# A nanobody against a lysozyme inhibitor domain, one candidate at a time

Our target is a C-type lysozyme inhibitor domain-containing protein from a Rhodobacterales bacterium: MLKIKISLIFFLFHLSNVVVADEHSLSTTFSCDVLRHVQVLRTVITEFDKFKFEVIVKKENIVLTDRYFYGSSNLEYLNKESENNWLASDGTNRFKLNKNYLYISRLDSVGVKSISAFCKIKKFE

Our starting binder is this nanobody: QVQLQESGGGLVQAGGSLRLSCAASGSLFGIDAWTWYRQAPGKQREWVATMTSSGSTKYASSVEGRFTLSRDNAKNTVYLQMNSLKPEDTAVYYCNLQLGWGGYWGQGTQVTVSS

Computed backbone of the complex, before any changes:
């Protein structure tokens, strides 16, 4: 009886400490290298040159900082899965980062653009 | 940041010709494709023609052989030469520009073909 009560109090204290000690970075910056970048307009398919860009994963949103994404650079989470699995959108653009692999797509009334990239952590803030 | 100005629309008799222009201005760091669409009253917007940055062109079957895309890279302008016009070509014609990741629309220019 007393031993069980002490274990429960100790367990609750440990749970409390884990929750309080669960501090996370405000943002993570990834450096991404394009693997494929394709555009489809009706039957016309274009593959573009590779480039590098950065992605900032923040608590509230995802930011694409490269000028290439100007006007489409701030994405809200569709879910907040734990650890290296983010899904986000702004209605037109869809973003999925799973571990080191990034997929971005844009669908509008004229066609589809897509990027796949390999991303590595550059810094924590 | 990017603005499109369509021009060249108007009233023409069947069998006539018009040349539409779409001029882009602003922060133009790489144009990927130009596309023309049209929309007649009460109908869905219809694809007309596309030109990629490499100069490759494609046309809707309804206009192929009658319409021709061209461009002036120095002026950042695409042209749609419309020949042998028919009353069913009557619509508002819209230019779309694919630039970087984004896509941009003009306000449209009215083309009216009388019988």
């Amino acid at each position: 009886m007393l031993k069980i009560k002490i274990s429960l109090i100790f367990f609750l204290f440990h749970l409390s400490n884990v929750v309080v000690a669960d501090e996370h970075s405000l943002s993570t910056t990834f450096s991404c290298d394009v693997l494929r970048h394709v555009q489809v307009l009706r039957t016309v398919i274009t593959e573009f040159d590779k480039f590098k860009f950065e992605v900032i994963v923040k608590k509230e949103n995802i930011v694409l900082t490269d000028r290439y994404f100007y006007g489409s650079s701030n994405l809200e989470y569709l879910n907040k899965e734990s650890e290296n699995n983010w899904l986000a959108s702004d209605g037109t653009n869809r973003f999925k980062l799973n571990k080191n692999y990034l997929y971005i797509s844009r669908l509008d009334s004229v066609g589809v653009k897509s990027i796949s990239a390999f991303c590595k952590i550059k810094k924590f803030e | 940041q990017v603005q499109l100005q369509e021009s060249g629309g108007g009233l023409v008799q069947a069998g006539g010709s018009l040349r539409l222009s779409c001029a882009a201005s602003g922060s133009l760091f790489g144009i990927d494709a130009w596309t023309w669409y049209r929309q007649a009253p009460g109908k869905q917007r219809e694809w007309v023609a596309t030109m990629t940055s490499s100069g490759s062109t494609k046309y809707a079957s309804s206009v192929e052989g009658r319409f021709t895309l061209s461009r002036d890279n120095a002026k950042n302008t695409v042209y749609l030469q419309m020949n042998s016009l028919k009353p069913e070509d009557t619509a508002v014609y819209y230019c779309n520009l694919q630039l970087g990741w984004g896509g941009y629309w003009g306000q449209g220019t009215q083309v009216t073909v009388s019988s």

The site spans several target strands and loops. The binder's CDR3 Trp101 nestles among target His37, Tyr68, Phe69, Ile104, Arg106, Lys113 and Ile115. CDR2 meets target Leu41 and Val44, while CDR1 meets target Phe48 and Tyr68.

Every structure and effect here is a computational prediction, judged at the interface and never measured. Numbering runs sequentially along each chain, and substitutions are always in the binder.

## G100T, G102R and G103A

We begin in CDR3. Gly100 and Gly102 make backbone hydrogen bonds to target Lys113, and Gly103 grazes target Arg106 and Asp108. As a result of these substitutions, predicted affinity drops sharply. No reliable pose emerges; perhaps the loop cannot spare all three flexible glycines.

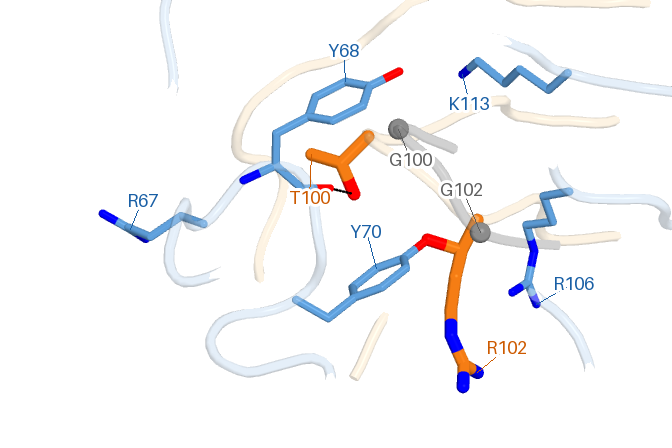
G100T and G102R near target Arg106 and Lys113, with old side chains gray, new ones orange and target residues blue. Throughout, dashed lines are the polar contacts of just the one model drawn; some don't hold up in repeat predictions, and the text doesn't count them.

## G102A

Now only Gly102 changes, that backbone partner of target Lys113. With G102A in place, the binder is predicted to fall far short of the running best. Again the pose is uncertain. Even a methyl group may disturb the loop in this particular sequence.

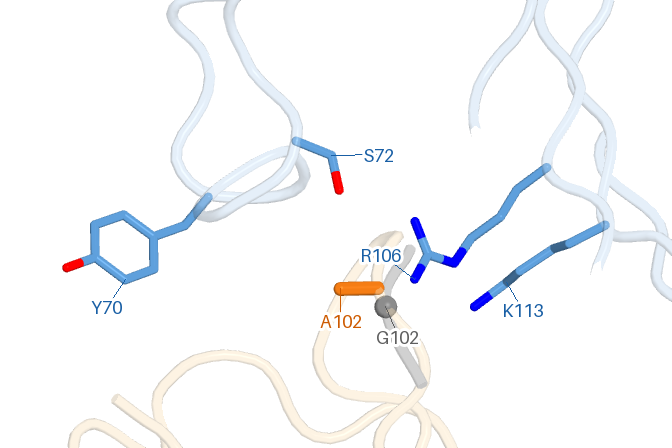
G102A beside target Tyr70, Ser72, Arg106 and Lys113.

## T50L

In CDR2, Thr50 rests against target Leu41. As a variant of the running best, T50L is a stronger predicted binder, and we carry it forward.

The pose shifts, leaving Leu50 only brushing target Gln39 and Thr46. Binder Asp32 gains a hydrogen bond to target Tyr68 and Ala33 reaches target Phe48, while some other packing is lost. The benefit probably comes from this reseating.

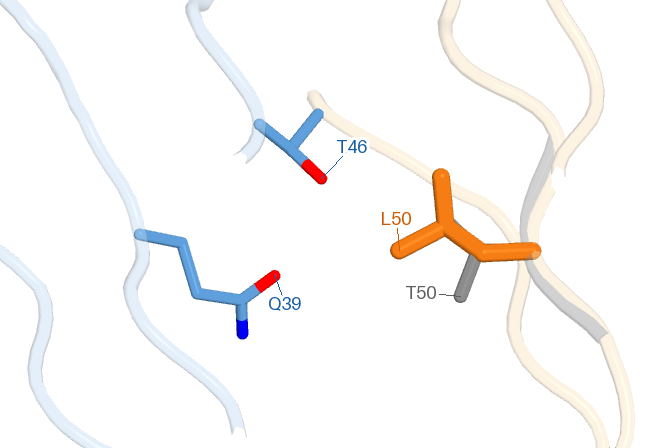
T50L near target Gln39 and Thr46, with the old binder laid onto the new pose.

## L50N, S53T and Y104K

All three original residues make glancing contacts: Leu50 with target Gln39 and Thr46, Ser53 with target Asp49, and Tyr104 with target Tyr70. If we apply these substitutions, predicted binding goes down steeply. With no dependable pose, the contacts cannot tell us why.

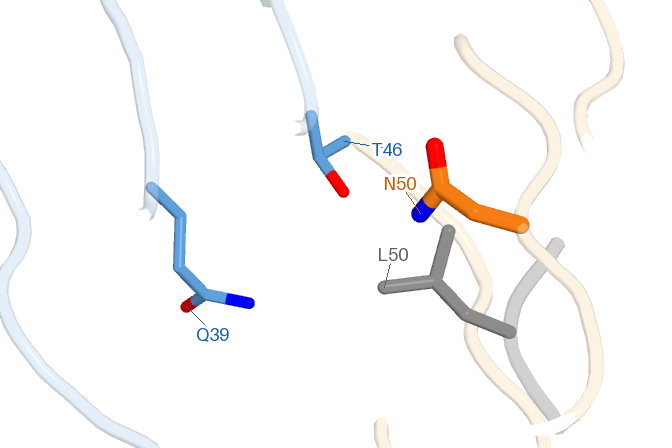
L50N near target Gln39 and Thr46.

## L99M, G100H and Y104F

In CDR3, the Leu99 backbone bonds to target Tyr70, the Gly100 backbone bonds to target Lys113, and Tyr104 skims target Tyr70. As a result of the changes, modelled affinity falls a long way.

Met99 and Phe104 pack against target Tyr70, and His100 against target His37, Phe51 and Tyr68. But binder Asp32 and Trp101 lose contacts with Tyr68, suggesting that the added bulk displaces more useful interactions.

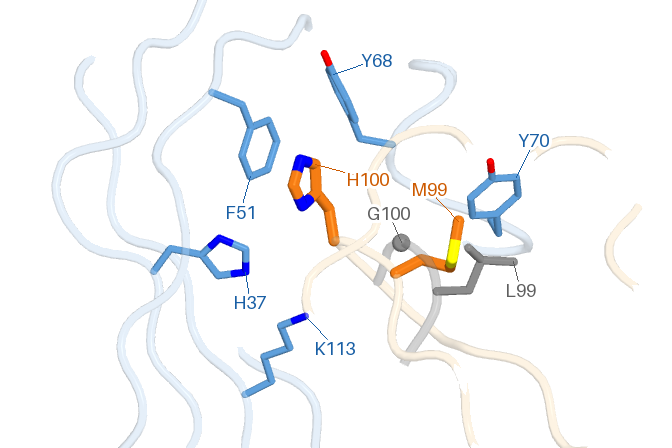
G100H and L99M among target His37, Phe51, Tyr68, Tyr70 and Lys113.

## D32E, L50E and Q98F

Asp32 touches target Phe48, hydrogen-bonds to target Tyr68 and forms a salt bridge with target Lys113. Leu50 lies near target Gln39, to which Gln98 hydrogen-bonds. With these substitutions in place, the binder is expected to trail the running best badly. No trustworthy pose forms. Phenylalanine cannot replace glutamine's hydrogen bond, though any of the three could be responsible.

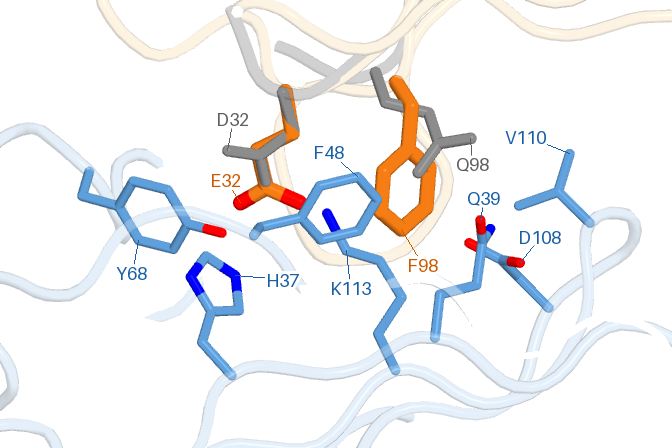
D32E and Q98F near target Gln39, Phe48, Tyr68 and Lys113, with the variant laid onto the earlier design's pose.

## L99I

Leu99 reaches target Tyr70 through its backbone. As a variant of the running best, L99I is predicted to bind about equally well, so we keep leucine. Ile99 makes no lasting target contact, which suggests that the backbone bond contributes little.

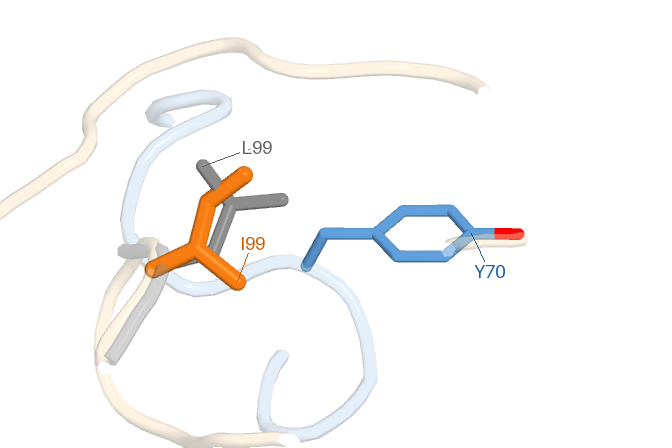
L99I beside target Tyr70.

## F29E, D32L and Y104F

In CDR1, Phe29 lies against target Arg67 and Tyr70, and Asp32 bonds to target Tyr68 and Lys113. Tyr104 grazes target Tyr70. If these substitutions are made, computed binding goes far down.

Glu29 forms a salt bridge with target Arg67, Phe104 packs against target Tyr70, and Leu32 retains only target Phe48. The new contacts apparently cannot repay the lost aromatic packing and polar bonds.

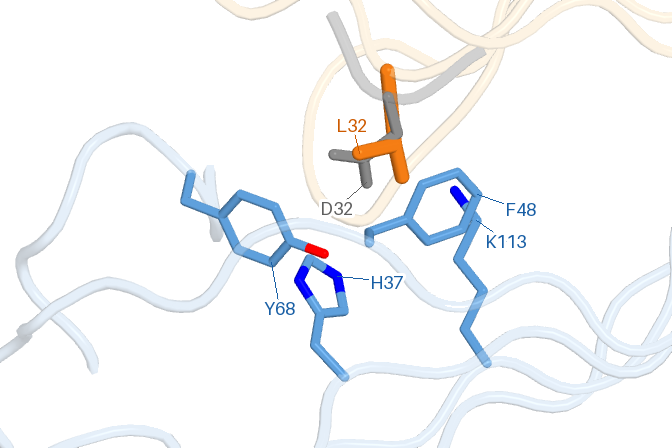
D32L among target His37, Phe48, Tyr68 and Lys113.

## F29T

Here we change only Phe29, the partner of target Arg67 and Tyr70. As a result of F29T, predicted affinity decreases. Thr29 holds no steady contact, so a broad side chain is probably needed to reach that surface.

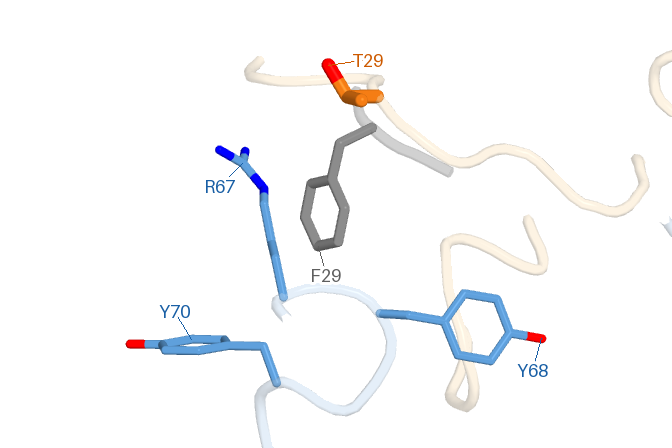
F29T near target Arg67, Tyr68 and Tyr70.

## D32N, K58D and L99V

Asp32 engages target Phe48, Tyr68 and Lys113. In CDR2, Lys58 touches target Val44 and bonds to the target Ile45 backbone. Leu99 bonds to target Tyr70. With these substitutions in place, the binder is predicted to outperform the running best, and all three go forward.

Asn32 keeps target Phe48, Asp58 hydrogen-bonds to target Thr43, and Val99 just reaches target Lys113. The pose shifts, bringing Leu50 onto target Leu41. That hydrophobic fit may help, but we cannot credit any one substitution.

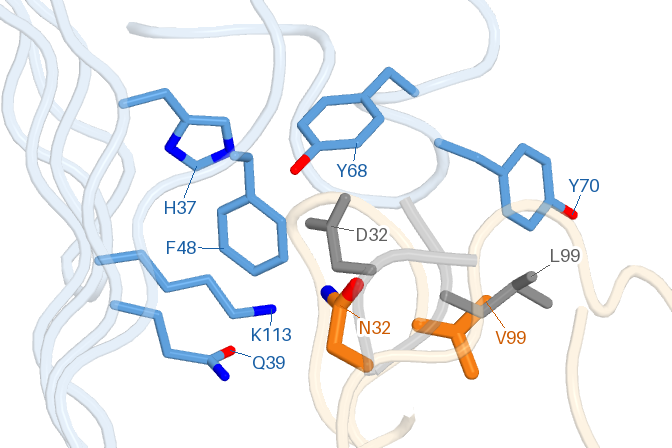
D32N and L99V near target Phe48, Tyr68, Tyr70 and Lys113.

## L50T, S54N and D58N

Leu50 now covers target Leu41 and Val44, Ser54 has no regular partner, and Asp58 bonds to target Thr43. As a variant of the running best, this candidate is a weaker predicted binder.

Thr50 scarcely reaches Leu41, Asn54 stays unengaged, and Asn58 trades the hydrogen bond for packing on Val44. Poorer coverage of the hydrophobic patch is a plausible cause.

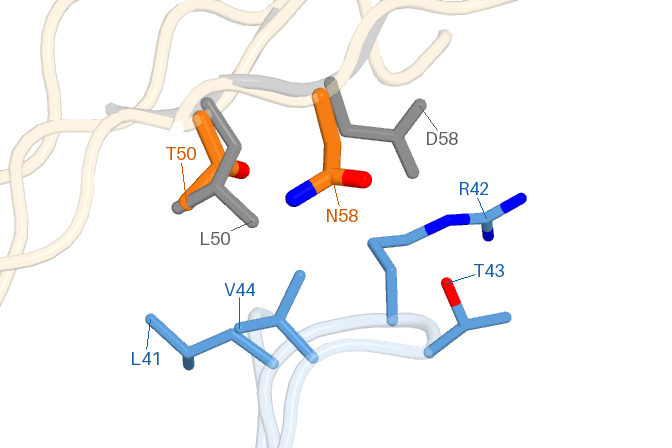
L50T and D58N beside target Leu41, Arg42, Thr43 and Val44.

## F29W, G102E and G103F

Phe29 rests on target Arg67 and Tyr68, Gly102 bonds to target Lys113, and Gly103 skims target Arg106 and Asp108. If we apply these substitutions, expected binding drops heavily.

Trp29 keeps the same partners. Glu102 bonds to target Ser72 and Arg106, and Phe103 packs against target Leu41, Arg106, Val110 and Lys113. However, binder Gln98 loses Lys113 and Asn96 loses Val110. Once more, bulk in CDR3 seems to dislodge existing contacts.

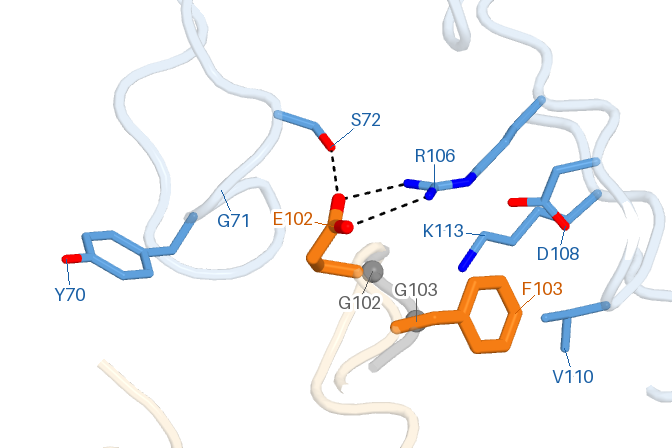
G103F and G102E near target Ser72, Arg106, Val110 and Lys113.

## D58K, V99Y and G102A

Asp58 bonds to target Thr43, Val99 grazes target Lys113, and the Gly102 backbone bonds to that same lysine. As a result of these substitutions, predicted affinity increases, and we have a new running best.

The restored Lys58 bonds to target Thr43 and the Arg42 backbone while packing on Val44. Binder Asn32 gains hydrogen bonds to target Gln39 and Tyr68. Tyr99 has no stable contact, and Ala102 touches only lightly. The richer bonding may explain the gain. Notice that G102A, so costly earlier, is accommodated in this changed context.

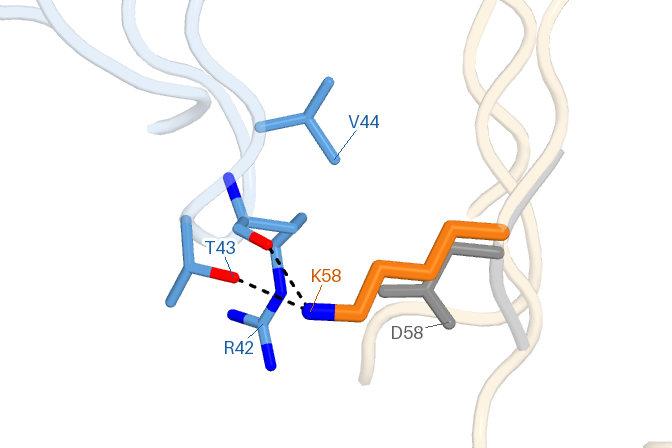
D58K beside target Arg42, Thr43 and Val44.

## L50F, S53K and Y104F

Leu50 sits on target Leu41 and Val44, Ser53 brushes target Thr46 and Phe48, and Tyr104 brushes target Tyr70. With these substitutions in place, the binder is predicted to underperform the running best.

Phe50 adds target Arg42, Lys53 packs on Phe48, and Phe104 on Tyr70. Yet binder Asn32 loses its bond to target Gln39, and Lys58 its bond to Arg42. The larger side chains may push those partners apart.

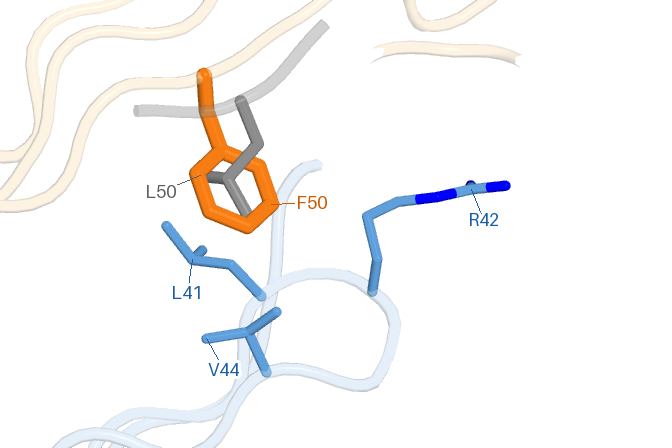
L50F beside target Leu41, Arg42 and Val44.

## F29L, S53Y and G103L

Phe29 meets target Arg67 and Tyr68, Ser53 skims target Thr46 and Phe48, and Gly103 skims target Arg106 and Asp108. As a variant of the running best, this candidate is a far weaker predicted binder. It finds no convincing pose; lost aromatic packing or crowding could be to blame.

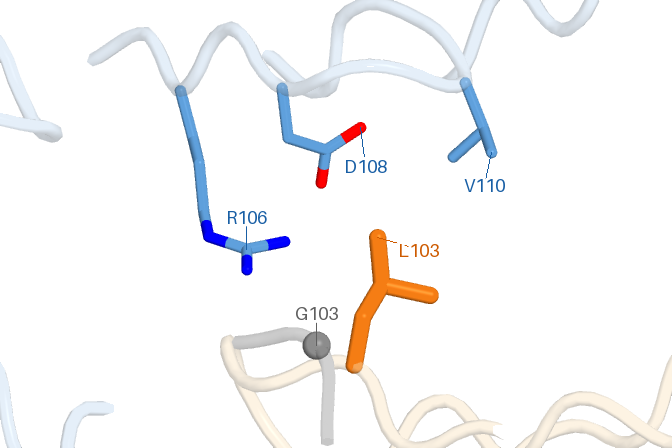
G103L near target Arg106, Asp108 and Val110.

## S53T, N96H and Y104S

Ser53 lies close to target Thr46 and Phe48. In CDR3, Asn96 packs on target Val110 and Tyr104 grazes target Tyr70. If these substitutions are applied, modelled binding goes down markedly.

His96 keeps Val110, but Thr53 and Ser104 make no steady contact. Binder Asn32 loses its bonds to target Gln39 and Tyr68, so the harm may travel indirectly through the loops.

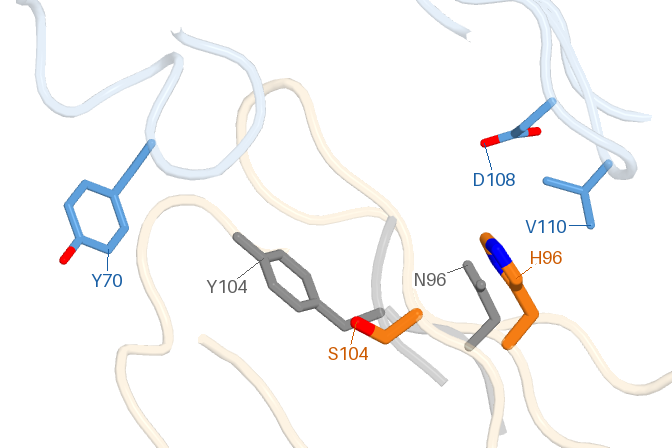
N96H and Y104S near target Tyr70, Asp108 and Val110.

## What this target wants

The best design overall comes from the D58K, V99Y and G102A candidate: QVQLQESGGGLVQAGGSLRLSCAASGSLFGINAWTWYRQAPGKQREWVALMTSSGSTKYASSVEGRFTLSRDNAKNTVYLQMNSLKPEDTAVYYCNLQYGWAGYWGQGTQVTVSS

It differs from the start by D32N, T50L, L99Y and G102A. Its modelled interface is confident, and it is predicted to bind far better.

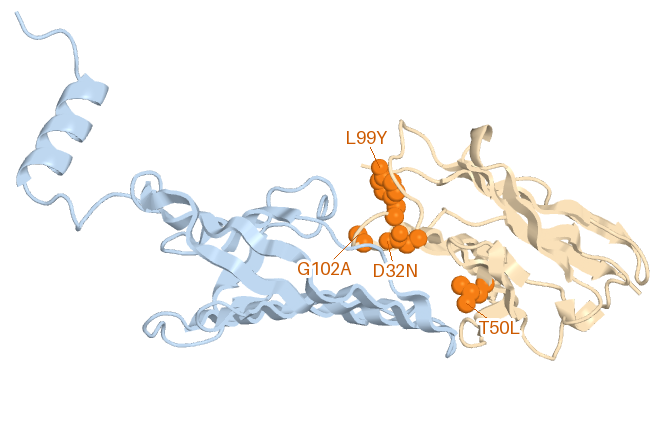
The whole final complex, with the target pale blue, the binder pale orange and side chains that differ from the start as orange spheres.

The predictions favor an interface centered on binder Trp101, which packs broadly and hydrogen-bonds to target Tyr68, Asn93 and Lys113, although no candidate tests its replacement. Nearby, Gln98 bonds to target Lys113, while Tyr37, Asn96 and Trp105 surround target Val110.

In CDR1, they favor an aromatic at 29 against target Arg67 and Tyr68, and a compact polar side chain at 32. In CDR2, they favor leucine at 50 over target Leu41 and Val44, and a lysine at 58 that reaches the target Arg42 backbone and Thr43. Position 99 accepts varied side chains.

They disfavor shrinking Phe29 and, judging from combined substitutions, adding bulk at 100, 102 or 103. Alanine at 102 depends on context. Against this target, extra contacts repeatedly fail to raise predicted affinity when they cost the hydrogen bonds already in place.